Antibody variants against a Bacteroidota HTH domain-containing protein

A glutamine near the end of a helix stands out in this site, offering both its side chain and its backbone for hydrogen bonds. It belongs to the target, an HTH domain-containing protein from Bacteroidota, and the binder is an antibody Fv. Every structure and binding outcome here is computed, not measured.

Target sequence, possibly one domain of the protein: MTRTEKNNLKVRILRLARLKSTGSPADLASRFDMSERNVKRLIHELRQEGYEIRYCPVRRSYVLEAVYQYMFLNIFFY

Starting antibody: VH: QVQLVQSGAEVKKPGSSVKVSCKASGGTFSNPLVHWVRQAPGQGLEWIGRINMFLGTTNYNQKFKGRATITADKSTSTAYMELSSLRSEDTAVYYCARLHFSDEYGEDYWGQGTLVTVSS VL: QIQLTQSPSSLSASVGDRVTITCSASSSIDYLYWYQQKPGKAPKAWIYYASKLVSGVPSRFSGSGSGTDYTLTISSLQPEDFATYYCQQDEYALWTFGGGTKVEIK

The predicted pose of the binder on its target:
């Protein structure tokens, strides 16, 4: 997977998390045609990049705790 | 080259406070997390806490909650760590650090360290 | 809070020896890192995600493990490997360090 493809997936995850509509790790894995482990790895990398993401079991979604417009700017500047 | 440059060594009395700075120079960081770590003489590494420099949000090691305050000035790309009610056991080298790890690579950036000596 | 226990706390070995350092977590973790630190210097990331070498780290270094039990191995110890090695975990970008393992060349 190229760096550009990975960054595109990260932007898509952040958009869905802001809307509280990612689904579970399994749901994201199915949507992106990848393993749950790789989905969780992308979430871990996003957390290292400063995105404050938690998983909400009640909503079955990842959620951004402090909203910033990172998903449109910061992934591509690094 | 991206560098983290810290303020100079300090000698403090017990009961006082110290504020250490950490400035990014030689480049721009898009990753806003800055971590603070200390190391007493002959001892291991100890995480103090971290700040998201853009959002201002912080997390602290429970051991330091109530004594450590981590702040940032985004306009100068500088993070600060203040430790209050100093004791002799707070004598240590204090580091700031930024890390970025992914499946493809891992990078770390550390400041040069700031020696804080608390003399009784 | 997750605690990391390193073993041994120190060791002495000869050039060419195989050296193994362990790190045990108090509960299962997903991501473990190793740092090398030489006296008077800041730590350097050495191994990330348990087994991936940071760029420039010699291939004689390897890491393994999952869950609670992790190891760092030096297949043939060299004089420049004299250092203290720390394990670290970063669950939710909250860090814990192990107590360190000092490696001395004899």
């Amino acid at each position: 997977m190229t760096r550009t493809e990975k960054n595109n997936l990260k932007v898509r995850i952040l958009r869905l998390a802001r809307l509280k509509s990612t689904g579970s790790p399994a749901d994201l894995a199915s949507r992106f045609d990848m393993s749950e482990r790789n989905v969780k790895r992308l979430i871990h990398e996003l957390r290292q990049e400063g995105y404050e993401i938690r998983y909400c079991p009640v909503r079955r979604s990842y959620v951004l705790e402090a909203v910033y417009q990172y998903m449109f700017l910061n992934i591509f500047f690094y | 080259q991206v560098q983290l440059v810290q303020s100079g060594a300090e000698v403090k009395k017990p009961g006082s406070s110290v504020k250490v700075s950490c400035k990014a120079s030689g480049g721009t960081f898009s990753n806003p997390l800055v971590h603070w770590v200390r190391q007493a003489p002959g001892q291991g590494l100890e995480w103090i806490g971290r700040i998201n420099m853009f959002l201002g949000t912080t997390n602290y090691n429970q051991k330091f909650k109530g004594r450590a305050t981590i702040t940032a000035d985004k306009s100068t790309s500088t993070a600060y760590m203040e430790l209050s009610s100093l004791r002799s056991e707070d004598t240590a080298v204090y580091y700031c650090a930024r890390l970025h790890f992914s499946d493809e690579y891992g990078e770390d950036y550390w400041g040069q360290g700031t020696l804080v000596t608390v003399s009784s | 809070q997750i605690q990391l226990t390193q073993s041994p706390s120190s060791l002495s070995a000869s050039v060419g020896d195989r050296v193994t350092i362990t790190c045990s977590a108090s509960s299962s973790i997903d991501y473990l890192y190793w740092y090398q630190q030489k006296p008077g210097k800041a730590p350097k990331a050495w191994i990330y995600y348990a087994s991936k070498l940071v760029s420039g780290v010699p291939s004689r270094f390897s890491g393994s493990g999952s869950g609670t039990d992790y190891t760092l191995t030096i297949s043939s110890l060299q004089p420049e490997d004299f250092a203290t090695y720390y394990c670290q975990q970063d669950e939710y970008a909250l860090w814990t360090f192990g107590g360190g393992t000092k490696v001395e060349i004899k």

Numbering is sequential along each chain. Antibody residues are marked heavy or light, and unmarked residues are the target's. The glutamine, Q48, follows K40, R41, H44 and E45 along the helix, which leads through E49 into a loop bearing G50 and E52. Each trial is compared with the parent sequence, the best design so far.

Trial 1. Heavy F54I, in CDR-H2, is predicted to be beneficial and enters the parent sequence. The phenylalanine rests against Y70, whereas the smaller isoleucine meets I75. The pose shifts, heavy L55 takes over Y70, and heavy N52 gains a hydrogen bond to E52, so the benefit may come from this wider resettling.

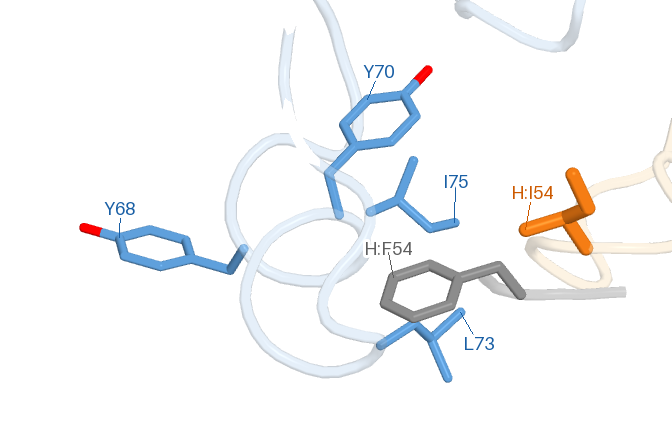
Heavy F54I, with the old side chain gray, the new one orange, and target Y68, Y70, L73 and I75 blue. Dashes in these pictures mark polar contacts in a single prediction; the text counts only contacts that most of the models share.

Trial 2. With heavy L55F, predicted affinity falls. This CDR-H2 leucine lies against Q69 and Y70, but phenylalanine meets Y68 and M71 instead, and light Y49 loses contact with H44. A flat ring may fit here less well than a branched chain.

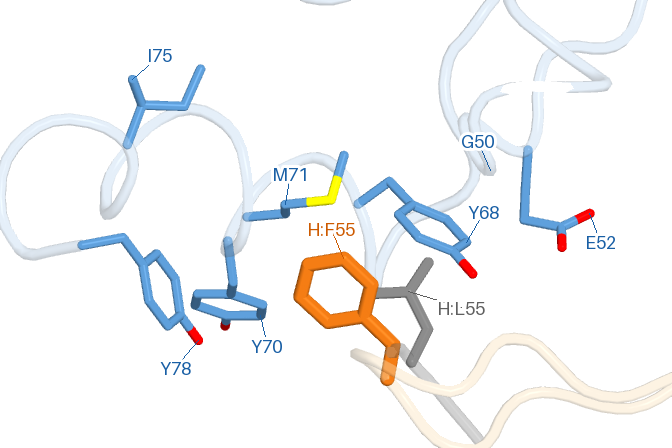
Heavy L55F beside target Y68, Y70 and M71.

Trial 3. Light D90N, in CDR-L3, is disfavored by the calculation. Aspartate hydrogen-bonds to H44, while asparagine only grazes H44 and Q48. Their similar size suggests that the charged carboxylate is the better partner for the histidine.

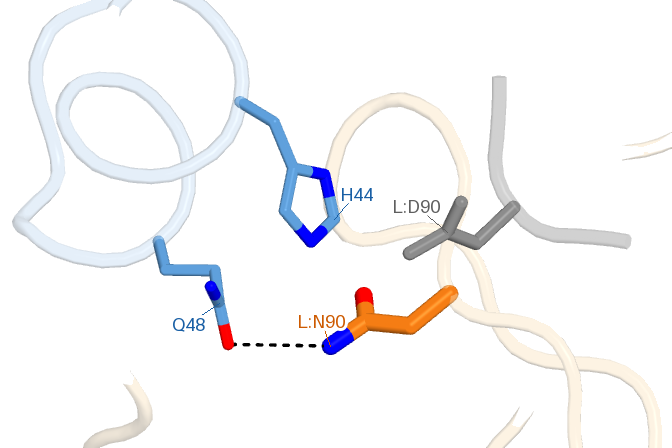
Light D90N with target H44 and Q48.

Trial 4. Heavy L55W is predicted to diminish binding. Tryptophan gains a hydrogen bond to the G50 backbone but, like phenylalanine, trades Q69 and Y70 for Y68 and M71. Both results suggest that leucine's fit matters more than added surface.

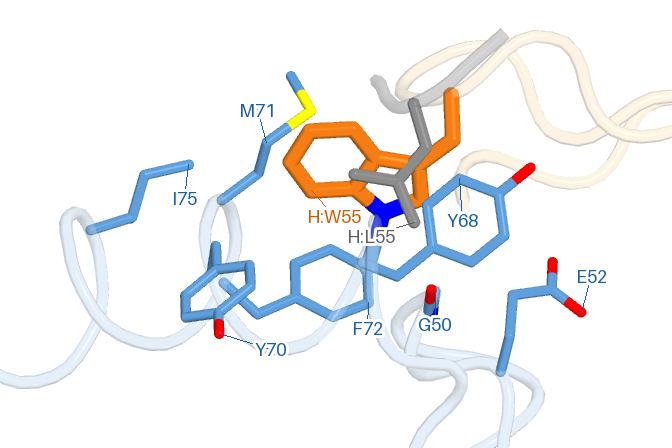
Heavy L55W among target G50, Y68, Y70 and M71.

Trial 5. Heavy E104Q, in CDR-H3, is predicted to be deleterious. A salt bridge to K6 gives way to a hydrogen bond with the M1 backbone. The bridge apparently outweighs any repulsion between the glutamate and nearby E45.

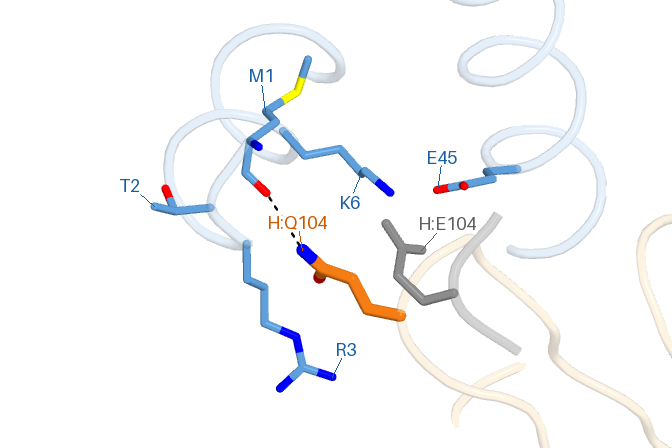
Heavy E104Q with target M1, K6 and E45.

Trial 6. With heavy N31S and heavy T57A together, the modelled interface improves, and both are carried forward. In CDR-H1, serine hydrogen-bonds to the Q48 backbone, where the parent's asparagine only rests against that residue. In CDR-H2, alanine keeps contact with E52 but gives up threonine's hydrogen bond. The pose also shifts, and neither change can be credited alone.

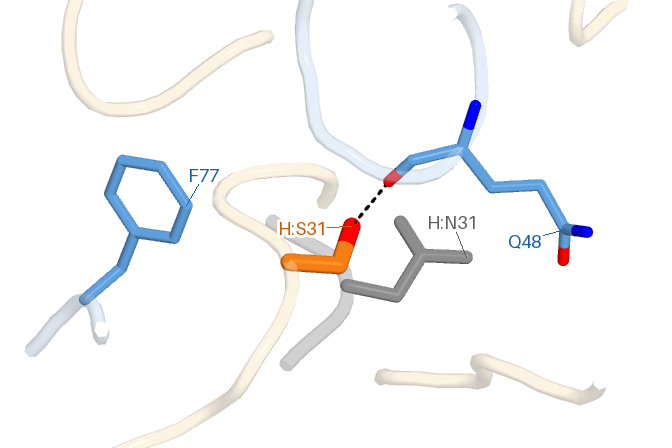
Heavy N31S near target Q48 and F77.

Trial 7. Light Y49Q, in CDR-L2, is strongly disfavored by the calculation. Tyrosine lies against R41 and H44 and hydrogen-bonds to Q48. The variant cannot be placed reliably on the target, perhaps because a flexible amide cannot replace the ring's broad contact with the helix.

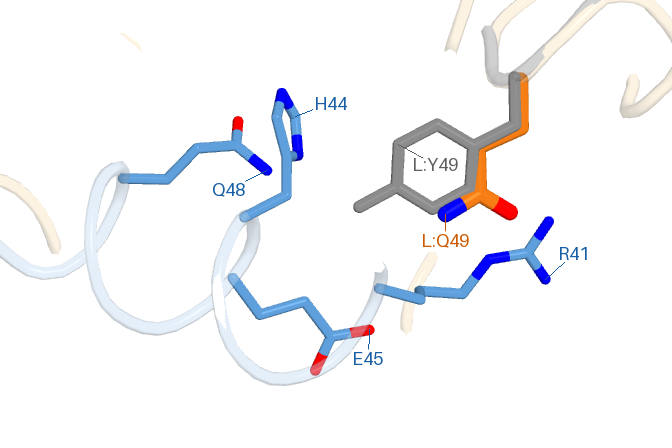
Light Y49Q laid onto the parent's pose, with target R41, H44 and Q48.

Trial 8. With heavy Y105T, in CDR-H3, predicted affinity falls sharply. Tyrosine only brushes E49 and threonine makes no lasting contact, so direct interactions explain little. The pose shifts and two contacts with E52 disappear, hinting that the ring supports the antibody's loop arrangement.

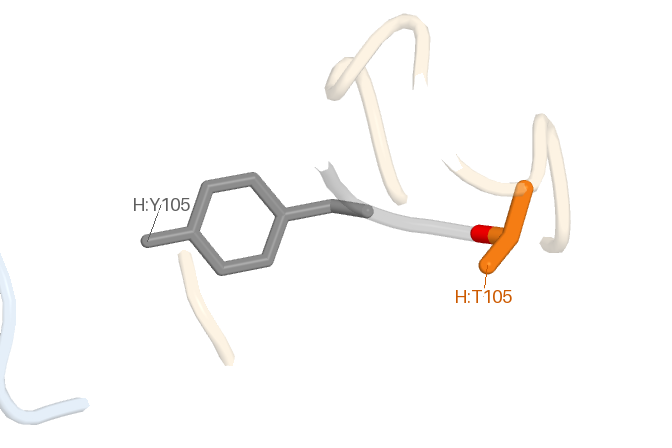
Heavy Y105T, with the parent laid onto the new pose and no target residue close enough to draw.

Trial 9. Heavy P32W, in CDR-H1, is predicted to be highly deleterious. Proline nestles against E49 and G50, while the variant yields no trustworthy pose. Tryptophan may be too bulky for this spot, or the loop may need proline's rigidity.

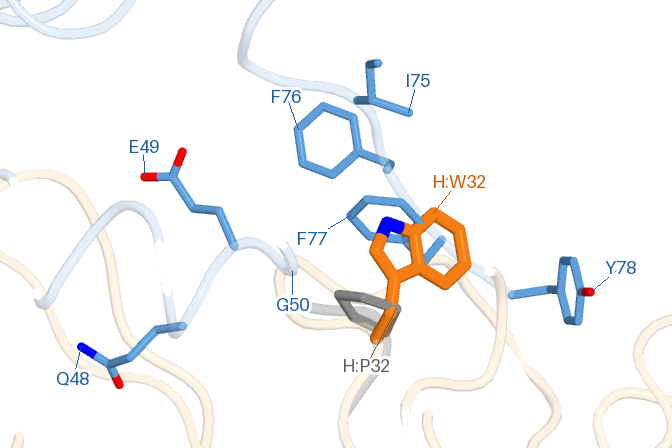
Heavy P32W laid onto the parent's pose, near target Q48, E49 and G50.

Trial 10. With heavy E104D, the modelled interface deteriorates markedly. Glutamate touches R3 and forms a salt bridge with K6, which aspartate, one carbon shorter, scarcely reaches. Taken with the glutamine variant, this suggests that the position needs both charge and length.

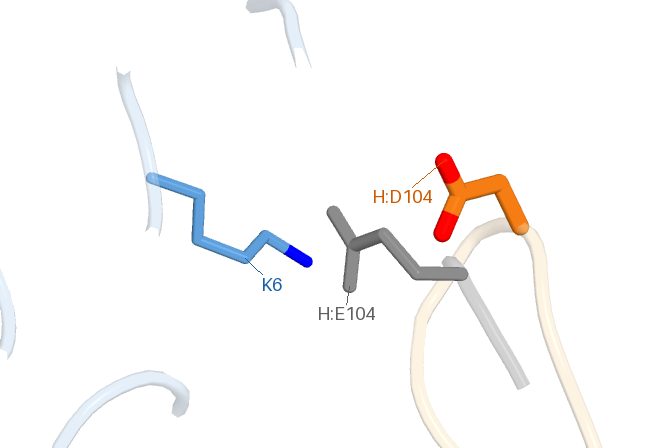
Heavy E104D and target K6, with the parent laid onto the new pose.

Trial 11. Heavy P32Y with light Y31S is predicted to diminish binding greatly. The pair removes the proline against E49 and G50, along with a CDR-L1 tyrosine that touches H44 and hydrogen-bonds to the K40 and R41 backbone. No dependable pose emerges. Either change could be responsible, although the result echoes heavy P32W.

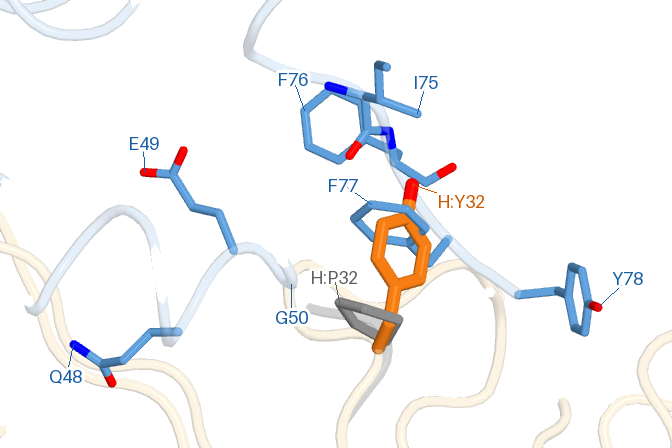
Heavy P32Y laid onto the parent's pose, near target Q48, E49 and G50.

Trial 12. Heavy F101Q, in CDR-H3, makes predicted affinity fall steeply. The phenylalanine's backbone hydrogen-bonds to Q48, whereas glutamine meets R47 in a different pose. Since glutamine has the same backbone atoms, the ring probably helps hold them in position.

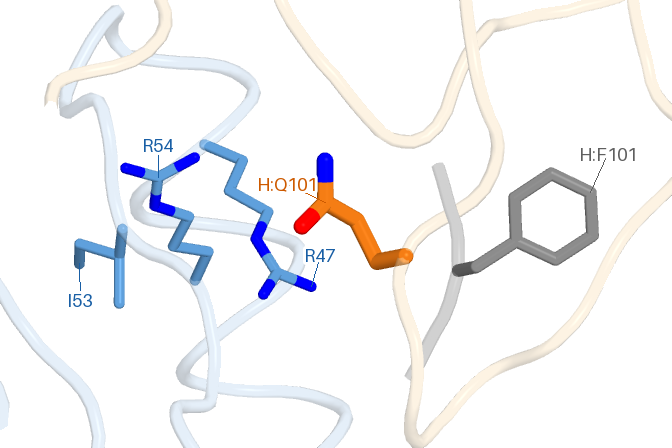
Heavy F101Q near target R47, I53 and R54, with the parent laid onto the new pose.

Trial 13. Heavy S30R with heavy L33G, both in CDR-H1, is strongly disfavored by the calculation. Arginine skims R47 and Q48 where serine has no stable contact, glycine loses leucine's contact with Q48, and the antibody sits differently. Glycine may loosen the loop, but the two effects cannot be separated.

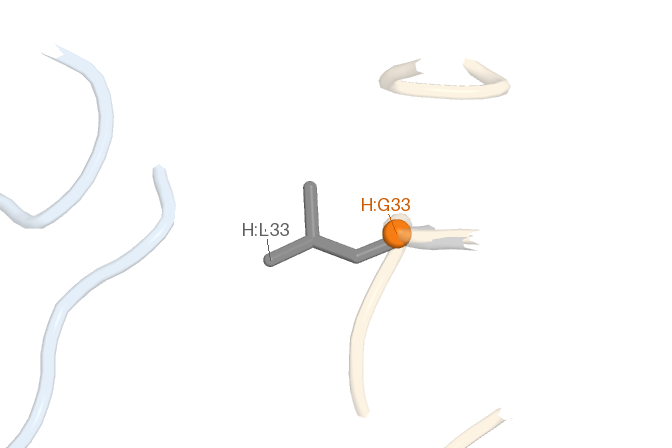
Heavy L33G, with the parent laid onto the new pose and no target residue near enough to show.

Trial 14. Heavy H100Y, in CDR-H3, is predicted to boost binding and joins the parent sequence. Tyrosine keeps histidine's contacts with Q48 and E49 and adds a hydrogen bond to E49. That bond plausibly outweighs losses elsewhere, including the salt bridge from heavy D103 to K6.

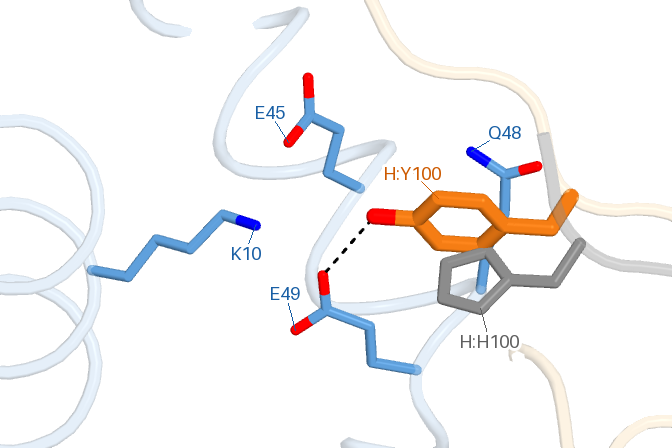
Heavy H100Y with target K10, E45, Q48 and E49.

Trial 15. Light A93N, in CDR-L3, is predicted to be roughly neutral and is not kept. Alanine has no persistent target contact and asparagine only grazes R47, consistent with a position at the rim of the interface.

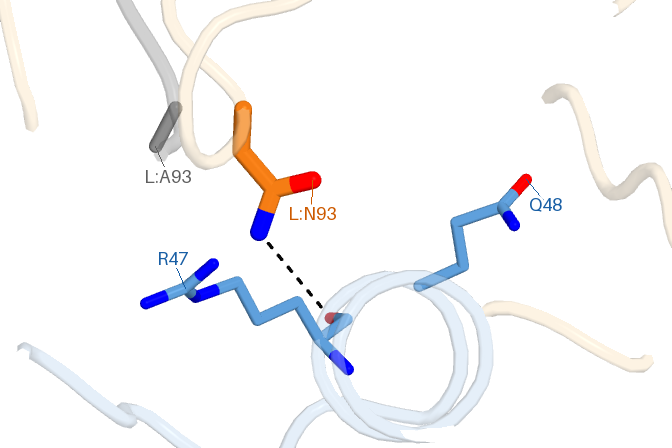
Light A93N beside target R47 and Q48.

Trial 16. With heavy N52K, in CDR-H2, the modelled interface deteriorates. Asparagine hydrogen-bonds to the G50 backbone and to E52. Lysine keeps the first bond, forms a salt bridge with E52 and bonds to Y68, yet heavy L55 loses Y70 and heavy A57 loses E52. The longer side chain may gain its contacts at its neighbors' expense.

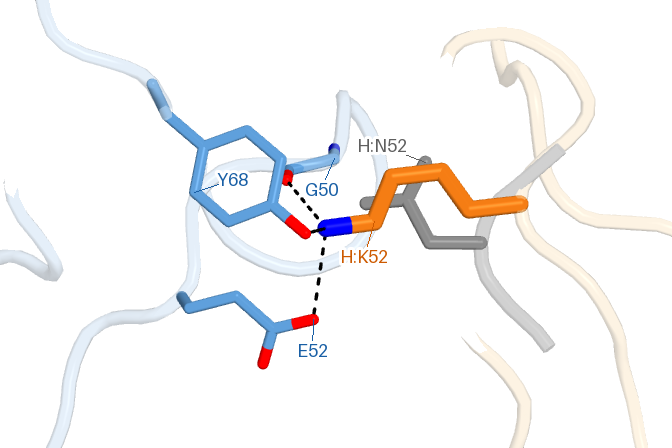
Heavy N52K among target G50, E52 and Y68.

Trial 17. Heavy Y100W is predicted to be strongly deleterious. Tryptophan retains the contacts with Q48 and E49, including the hydrogen bond, and also reaches E45. However, CDR-H2 loses contacts with E52 and Y70, suggesting that the larger ring disturbs the fit elsewhere.

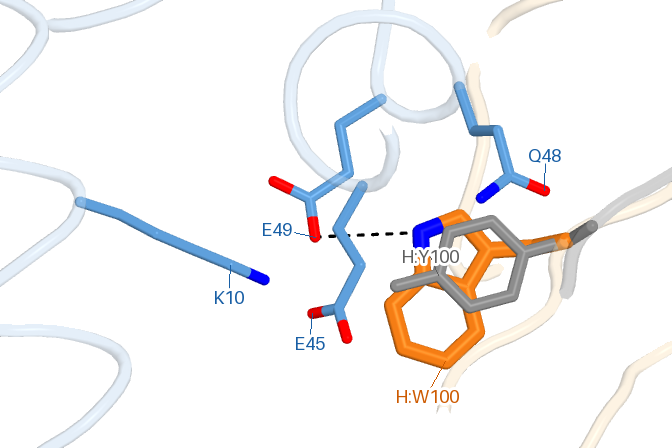
Heavy Y100W with target K10, E45, Q48 and E49.

Trial 18. With heavy N52V, predicted affinity falls. Valine touches G50, but its nonpolar side chain can make neither of asparagine's hydrogen bonds. Alongside the lysine result, this points to a need for a short, polar residue.

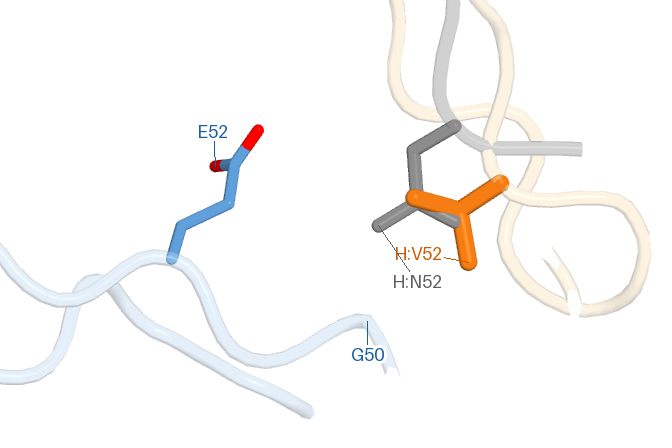
Heavy N52V beside target G50 and E52.

The best design overall is that of trial 14, carrying heavy N31S, heavy F54I, heavy T57A and heavy H100Y. Its interface is modelled with confidence, and the calculation favors it far above the start.

Final antibody: VH: QVQLVQSGAEVKKPGSSVKVSCKASGGTFSSPLVHWVRQAPGQGLEWIGRINMILGATNYNQKFKGRATITADKSTSTAYMELSSLRSEDTAVYYCARLYFSDEYGEDYWGQGTLVTVSS VL: QIQLTQSPSSLSASVGDRVTITCSASSSIDYLYWYQQKPGKAPKAWIYYASKLVSGVPSRFSGSGSGTDYTLTISSLQPEDFATYYCQQDEYALWTFGGGTKVEIK

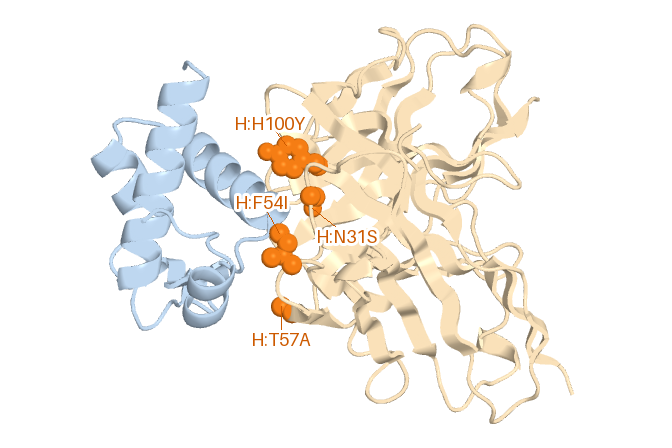
The whole final complex, with the target pale blue, the antibody pale orange and the side chains that differ from the start as orange spheres.

The predictions favor a binder that surrounds the helix end at Q48 and E49. That means tyrosine at heavy 100 to bond with E49, compact proline at heavy 32, and phenylalanine at heavy 101, whose backbone bonds to Q48. Serine at heavy 31 and alanine at heavy 57 are favored as a pair. Earlier along the helix, light Y31, light Y49 and acidic light D90 gather around H44. The target's basic residues meet acids: light D30 at K40, heavy D103 at R41, and a full-length glutamate at heavy 104 for K6. In CDR-H2, heavy R50 pairs with E52, short, polar heavy N52 links G50 and E52, and branched aliphatic side chains are preferred at heavy 54 and 55.

The predictions argue against aromatic rings at heavy 55, tryptophan at heavy 32 or 100, and neutralizing light D90 or heavy E104. They also disfavor the smaller polar replacements tried for light Y49, heavy F101 and heavy Y105, even though the last of these rings hardly meets the target.